# Antibody contacts on a cold-shock protein

This site on a cold-shock protein from Alphaproteobacteria offers little hydrophobic surface. An antibody Fv must grip short helical stretches, strands and loops rich in charged side chains and exposed backbone, all of which water already serves well. Structures and binding effects alike are computed, not measured.

Target sequence: MAMGTVKWFNPTKGYGFIKPDDGGPDVFVHISAVEKAGHDNLAEGARISYEPKSGRSGKVSAEDLRIE

Starting Fv: VH: EVQLLESGGGLVQPGGSLRLSCAASGFTVSIFSLSWVRQAPGKGLEWVSSIFRYTGIIYYADSVKGRFTISRDNSKNTLYLQMNSLRAEDTAVYYCARLEALEGDTILDQPVWGQGTTVTVSS VL: QAVLTQPASLSASPGASASLTCTLRSGINVSFYEIYWYQQKPGSPPQYLLRYYSDSNKQQGSGVPSRFSGSKDASANAGILLISGLQSEDEADYYCMIPHDRSKVFGGGTKLTVL

Modelled complex:
Amino acid sequence: MAMGTVKWFNPTKGYGFIKPDDGGPDVFVHISAVEKAGHDNLAEGARISYEPKSGRSGKVSAEDLRIE
Amino acid sequence: EVQLLESGGGLVQPGGSLRLSCAASGFTVSIFSLSWVRQAPGKGLEWVSSIFRYTGIIYYADSVKGRFTISRDNSKNTLYLQMNSLRAEDTAVYYCARLEALEGDTILDQPVWGQGTTVTVSS
Amino acid sequence: QAVLTQPASLSASPGASASLTCTLRSGINVSFYEIYWYQQKPGSPPQYLLRYYSDSNKQQGSGVPSRFSGSKDASANAGILLISGLQSEDEADYYCMIPHDRSKVFGGGTKLTVL
């Protein structure tokens, strides 16, 4: 489980990015993960916990979101 | 111009069924997450169920799980609530709503509520 | 313990201010939640007023007068709806809501009387 701050999220485009607390690269977040957590949007600046997951291209995305 | 209009309420006996409809105009139901919220006479607002726009994931309040089914028909631009095994405590005005605001580059879309439809469960 | 707690009633004079609180349960931190506010007049459906996350991330509902504003009181773990310059038409029920635990959780509502 990792912690971060929502950098931005565009609910129309269906994705955004989380700035990790550990200072690593921004983490991609897709609307599907947001909806699985029971939310329609992620507010810019919101504190969030997530599980980083590696994708097919090695790209890291956020899953299992939880708003603290 | 954005509107939600509920219908299908009425008087029903305990154990009976009703299907509520919510016709949307001014927007496409598949673009927004939609909810049913009810209000018993003299009581506050109680969330019943939501369906999410992208995944179609559905959540229910514990009080209605297994008895109520939310669904949408994109071709009719309509949201439904199928209510089975109705109980006296289900008596309420039922609202269809977009509960949360969305922020985006192109459209500022705000919450909107329907007018409500009354369900009375009584012998 | 309820997720959101609102006082059942509040009274204030015309022209004064009313501060309506929406307190989150211990263990749920108000600083991390968008707080939605709705107004309901007798015999009518609820209407959206505003949402508040922070001073830089908030939204006023279309047509909602600027005398309605949102804030948070972190020490009280509460969302606040402030209504200044109270008018008789502000007499209504007021509900807060947060998306929480895959639900949309409403407070019990506050009946505001303007007298």

Numbering is sequential along each chain and follows no antibody scheme. Binder residues are labelled heavy or light, and all others belong to the target. Each step mutates the running best, initially the starting Fv, and mutations carry forward only where stated.

## Around the Gly38–Asp40 loop

Step 1 is heavy S33G, at a CDR-H1 serine that hydrogen-bonds to Asp40. In a word, the prediction is worse. Glycine only grazes Asp40, so the missing hydroxyl is the likely cost.

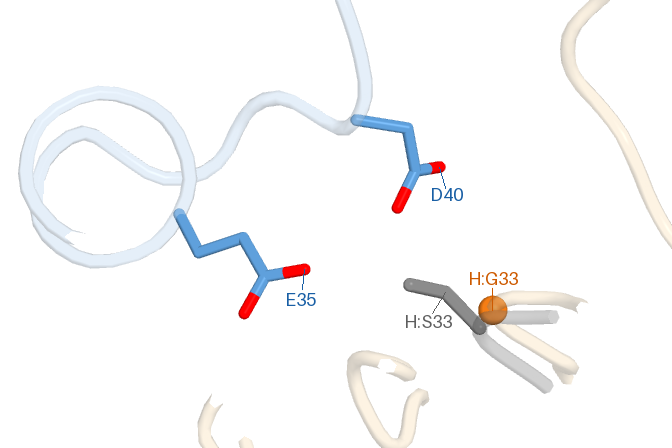
Heavy S33G near Glu35 and Asp40, with the old side chain gray, the new one orange and target residues blue. Each close-up shows one of several predicted models, with close polar atoms joined by dashes; the description keeps to bonds found in a majority of the models.

Step 2 is heavy F52L/light N29D. The phenylalanine lies against Glu35, Gly38, His39 and Asp40, while the asparagine just reaches Glu68. Against the target, this variant is predicted to perform far worse than the running best. No reliable pose emerges. Leucine may be a poor substitute for a flat ring spread across the loop, but the two mutations are not separated here.

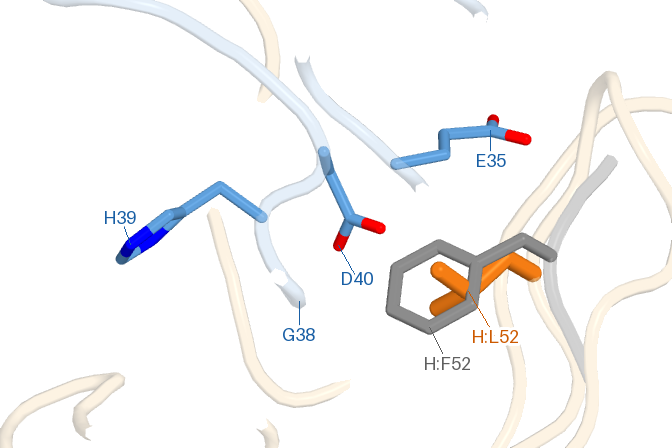
Heavy F52L beside Glu35, Gly38, His39 and Asp40.

Step 3, light P99S/R102D, changes a CDR-L3 proline resting on His39 and an arginine that contacts Gly38 and hydrogen-bonds to the Lys36 backbone. The computed effect on binding is negative. Serine still meets His39, but aspartate only skims Lys36, Ala37 and Gly38. Its inability to donate a hydrogen bond may contribute, as may the loss of proline's rigidity.

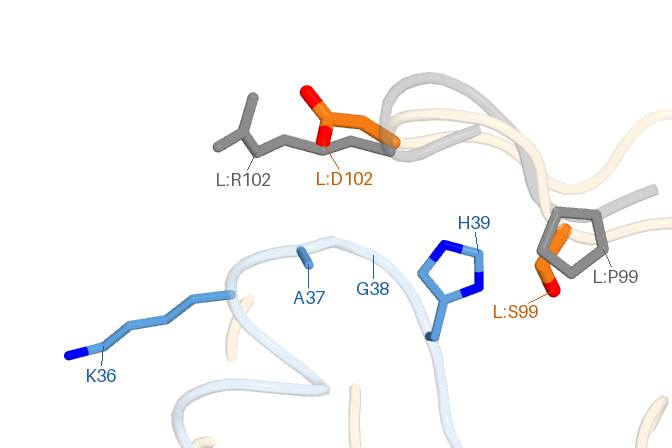
Light P99S/R102D beside Lys36, Ala37, Gly38 and His39.

## The CDR-H2 and CDR-L2 contacts

Step 4, heavy R53I/Y59R, replaces two side chains that hydrogen-bond to target backbone, the arginine at Pro11 and the tyrosine at Lys36. Summed up briefly, the prediction is far worse. The Fv cannot be placed with confidence, possibly because both bonds are disturbed at once.

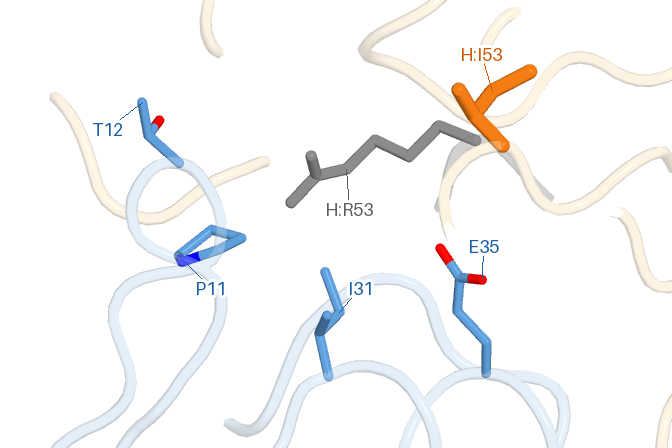
Heavy R53I near Pro11, Thr12, Ile31 and Glu35.

Step 5, light Y53W, enlarges a ring that sits against Ala43, Gly45 and Ala46. The variant is expected to bind less well than the running best. Tryptophan keeps both alanine contacts and hydrogen-bonds to the Glu44 backbone, but leaves Gly45, while light Pro99 comes off His39. The bulkier ring may shift how the light chain sits.

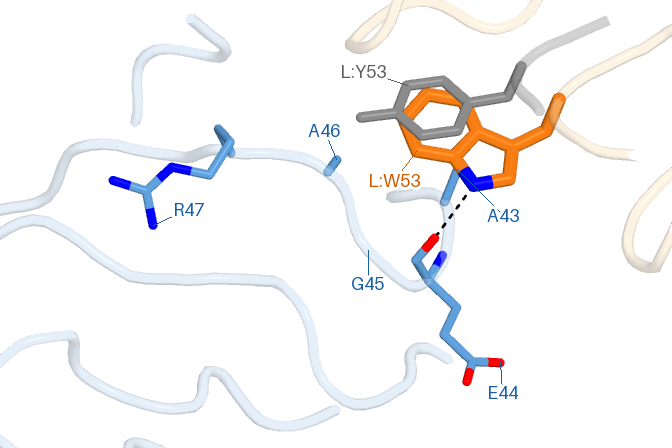
Light Y53W along the target stretch from Ala43 to Arg47.

Step 6, heavy R53Y, changes only the arginine bonded to the Pro11 backbone. Its predicted effect on binding is strongly negative. No dependable pose forms, which suggests that tyrosine cannot stand in for a long, flexible, positively charged donor.

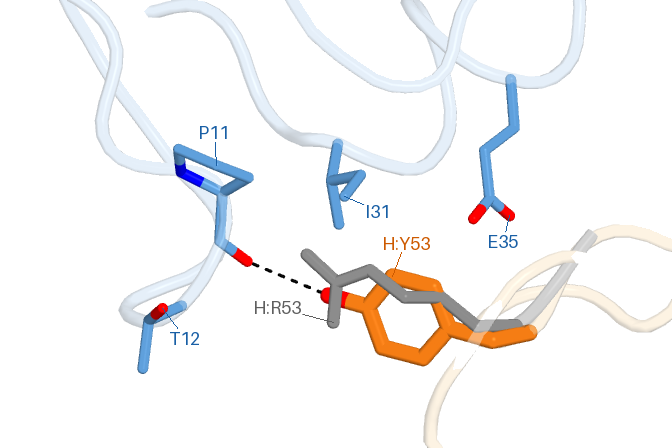
Heavy R53Y near Pro11, Thr12, Ile31 and Glu35.

Step 7 is heavy Y54L/light R102D. The tyrosine covers His30, Ile31 and Ser32 and bonds through its backbone to Glu35, while the arginine engages Lys36 and Gly38. The computed verdict is far worse. There is no trustworthy pose to inspect. Light R102D still allows one in step 3, so losing the ring plausibly adds to the damage.

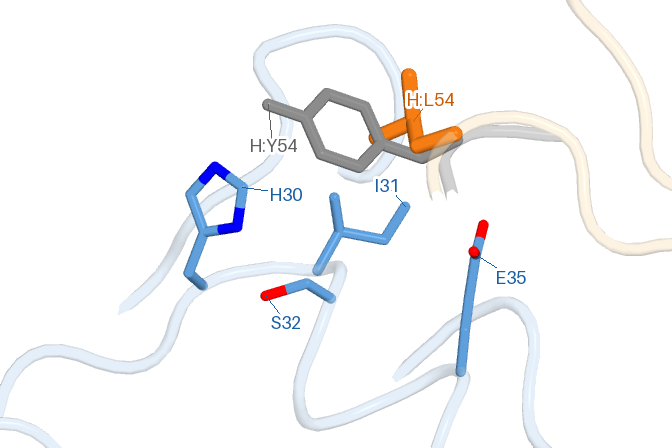
Heavy Y54L beside His30, Ile31, Ser32 and Glu35.

Step 8, heavy Y54S, changes that same tyrosine over His30, Ile31 and Ser32 on its own. The modelled variant performs worse than the running best. Serine retains Ile31 and the backbone bond to Glu35 but gives up His30 and Ser32, so the ring's breadth appears to matter.

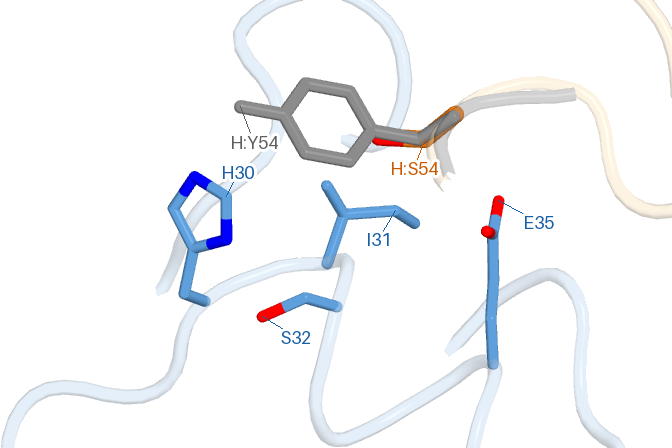
Heavy Y54S beside His30, Ile31, Ser32 and Glu35.

Step 9, heavy Y54V/light K104L, alters that tyrosine along with a lysine that bonds to the Gly38 backbone and forms a salt bridge with Asp40. The expected effect on binding is negative. The Fv adopts a different pose, with valine against Tyr15 and His30 and leucine making no lasting contact. Ring and charge may both help set the original orientation.

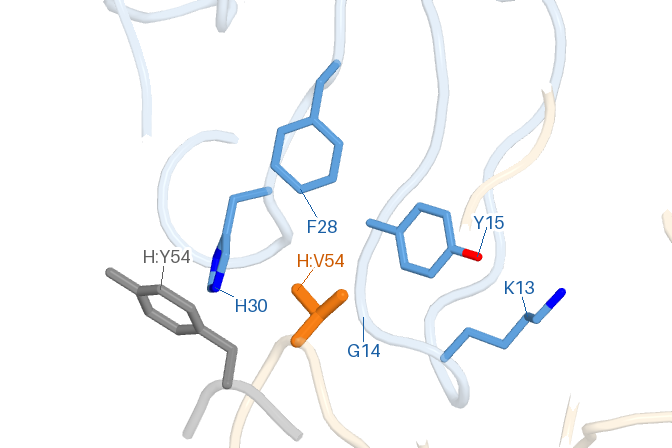
Heavy Y54V near Tyr15, Phe28 and His30, with the old binder laid onto the new pose.

## CDR-L1 and the target's C-terminus

Step 10, light F32Y, adds a hydroxyl to a ring lying against Arg47 and Glu68. In a word, the prediction is better, and this becomes the running best. Tyrosine keeps both contacts and adds Ala46, although heavy Leu102 leaves Pro11 and light Tyr53 leaves Gly45. A polar-tipped ring probably suits this charged edge, though the hydroxyl shows no specific hydrogen bond.

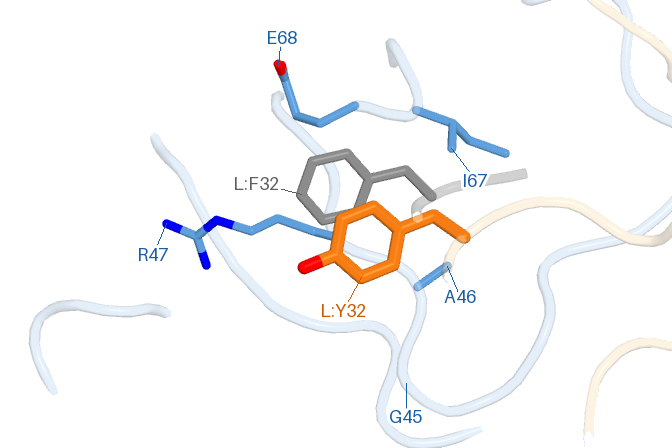
Light F32Y among Ala46, Arg47, Ile67 and Glu68.

## The CDR-H2 center and the interface rim

Step 11 is heavy F52R/R53S. The phenylalanine spans Glu35 and Gly38 through Asp40, and in the running best the arginine forms a salt bridge with Asp40 as well as bonding to Pro11. The variant is predicted to perform far worse. It has no well-defined pose, so moving the positive charge one position along apparently cannot make up for what is removed.

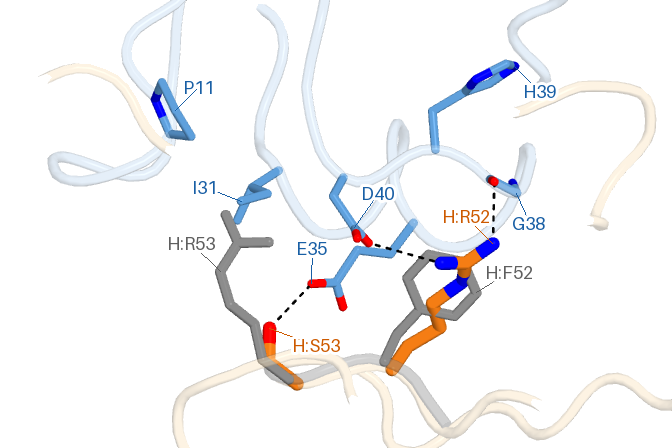
Heavy F52R/R53S near Pro11, Glu35, Gly38, His39 and Asp40.

Step 12, heavy F52N, puts a small amide in place of that ring over Glu35 and the loop. The computed effect on binding is strongly negative. The pose is again uncertain, consistent with a need for broad aromatic packing here.

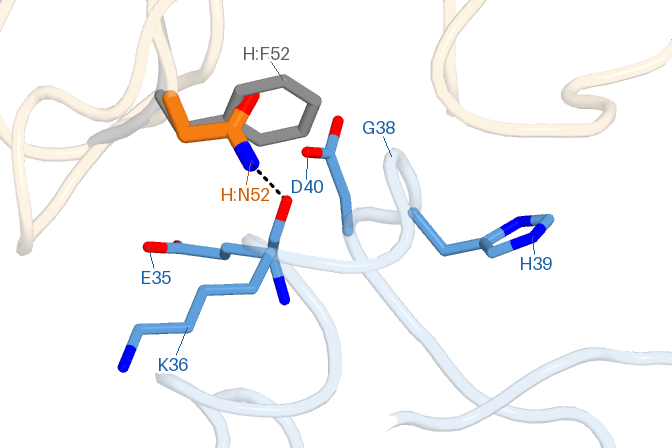
Heavy F52N beside Glu35, Gly38, His39 and Asp40.

Step 13 is light N57D. This asparagine bonds to the Glu44 backbone in the starting Fv but only brushes Ala43 in the running best. The one-word prediction is better, and the mutation carries forward. Aspartate has no steady target contact, while light Asn29 gains a backbone-to-backbone hydrogen bond with Glu68. Local contacts do not explain the gain, which may be indirect.

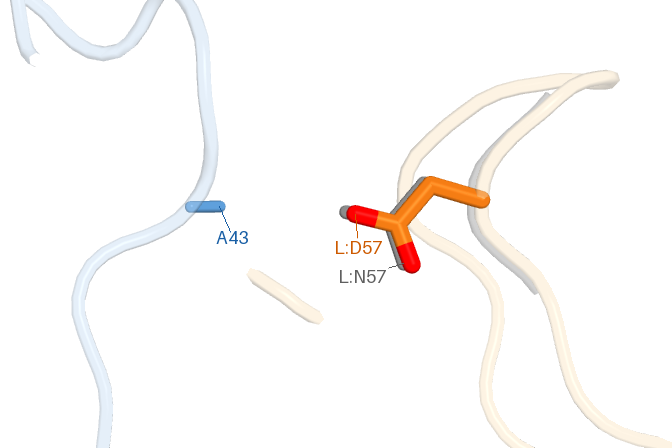
Light N57D near Ala43.

Step 14, heavy G56R, replaces a glycine at the fringe of Glu35. Against the target, the variant is modelled as worse than the running best. Arginine makes no more of that contact, and heavy Glu103 loses its packing against Pro11. Glycine may allow a CDR-H2 turn that arginine strains.

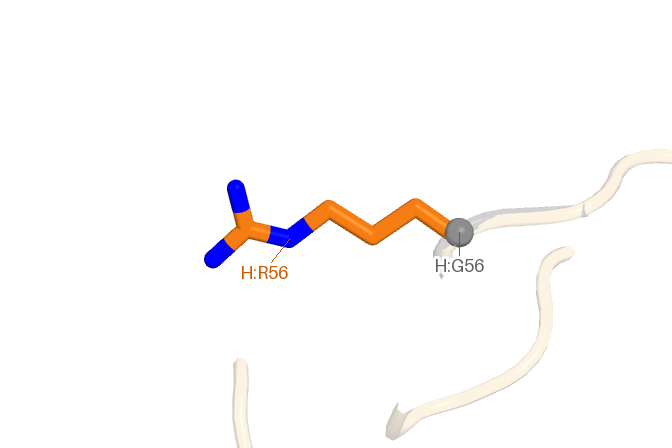
Heavy G56R, with no target residue close enough to be drawn.

Step 15, heavy F52Y, adds a hydroxyl to the ring covering Glu35, Gly38, His39 and Asp40. The predicted effect on binding is about neutral, so phenylalanine stays. Tyrosine preserves the packing and adds a hydrogen bond to the Gly38 backbone, which perhaps only repays the cost of taking the hydroxyl out of water.

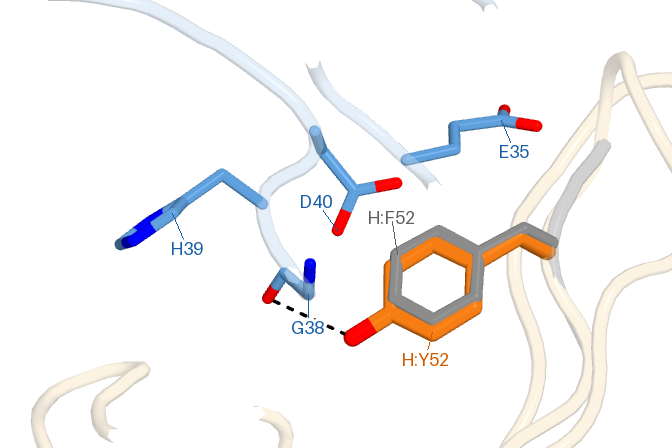
Heavy F52Y beside Glu35, Gly38, His39 and Asp40.

## The flanking tyrosines

Step 16, light Y32D, replaces the ring against Ala46, Arg47 and Glu68. In short, the prediction is far worse. No credible pose remains. Although Arg47 offers an opposite charge, aspartate probably sacrifices the packing and is repelled by Glu68.

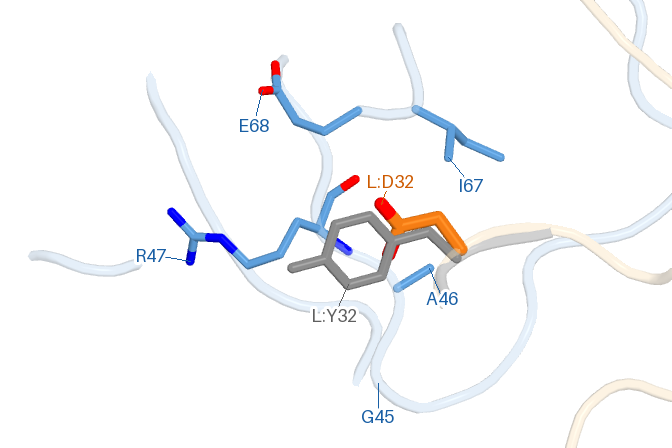
Light Y32D near Ala46, Arg47 and Glu68, with the variant laid onto the earlier design's pose.

Step 17 is heavy Y54N/light G27Y. The tyrosine now rests on His30 and Ile31, with its backbone bonded to Glu35, and the glycine scarcely meets Glu68. The variant is expected to perform far worse than the running best. Asparagine keeps Ile31 and adds a side-chain bond to Glu35, and light Lys104 regains its bond to Gly38, but His30 is uncovered. The new light tyrosine stays marginal. Extra hydrogen bonds seem not to replace ring packing, though either mutation could contribute.

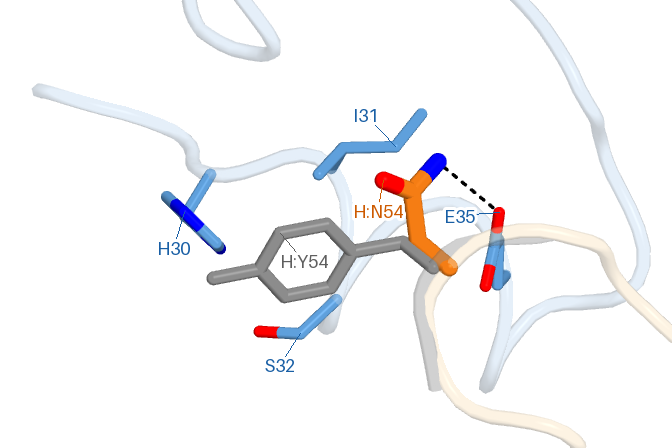
Heavy Y54N beside His30, Ile31, Ser32 and Glu35.

Step 18 is light Y33H/R102K. The tyrosine lies against Ile67 and bonds to its backbone, while the arginine now simply rests on Gly38. The computed effect on binding is positive, and both mutations are kept. Histidine holds Ile67 without the bond, and lysine only skirts Lys36 through Gly38. Light Glu34 gains packing against Ala43 as light Pro99 leaves His39. Smaller side chains may let the light chain settle, but the contacts give no clear explanation, and neither mutation can be credited alone.

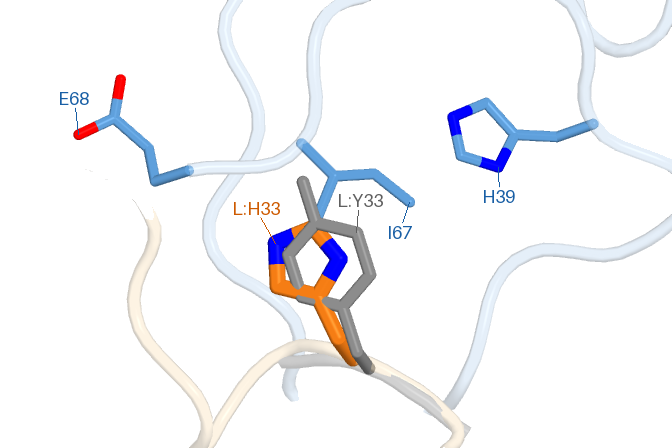
Light Y33H near His39, Ile67 and Glu68.

## The whole interface

The overall best design carries light F32Y/Y33H/N57D/R102K with an unchanged heavy chain. Its predicted binding ranks far above that of the starting Fv, and its interface is modelled with confidence.

Final Fv: VH: EVQLLESGGGLVQPGGSLRLSCAASGFTVSIFSLSWVRQAPGKGLEWVSSIFRYTGIIYYADSVKGRFTISRDNSKNTLYLQMNSLRAEDTAVYYCARLEALEGDTILDQPVWGQGTTVTVSS VL: QAVLTQPASLSASPGASASLTCTLRSGINVSYHEIYWYQQKPGSPPQYLLRYYSDSDKQQGSGVPSRFSGSKDASANAGILLISGLQSEDEADYYCMIPHDKSKVFGGGTKLTVL

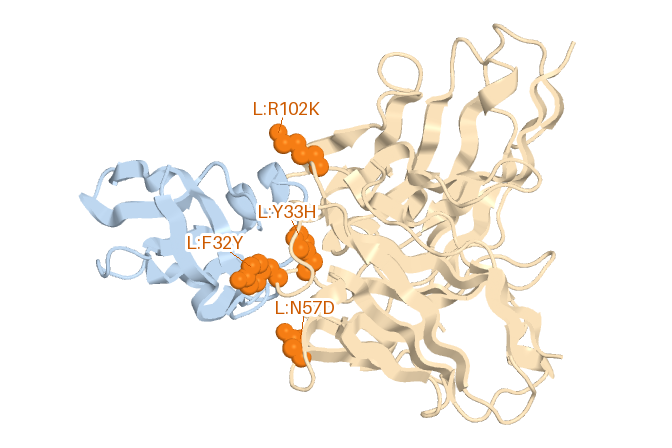
The whole final complex, with the target pale blue, the binder pale orange and side chains that differ from the start as orange spheres.

The predictions favor aromatic rings at three places: phenylalanine or tyrosine at heavy 52 across Glu35 and the Gly38–Asp40 loop, tyrosine at heavy 54 over His30 and Ile31, and tyrosine at light 32 against Ala46, Arg47 and Glu68. Around Asp40 they favor hydrogen-bond donors and positive charge, supplied by heavy Ser33 and heavy Arg53. Light Lys104 at Asp40 and heavy Tyr59 at Lys36 also look worth keeping, though each is changed only as part of a pair.

At the light-chain rim, the predictions prefer aspartate at light 57, and histidine at light 33 together with lysine at light 102. They disfavor small or aliphatic replacements for the three rings, tryptophan at light 53 and arginine at heavy 56. On this polar surface, they favor preserving broad ring contacts over trading them for another hydrogen bond.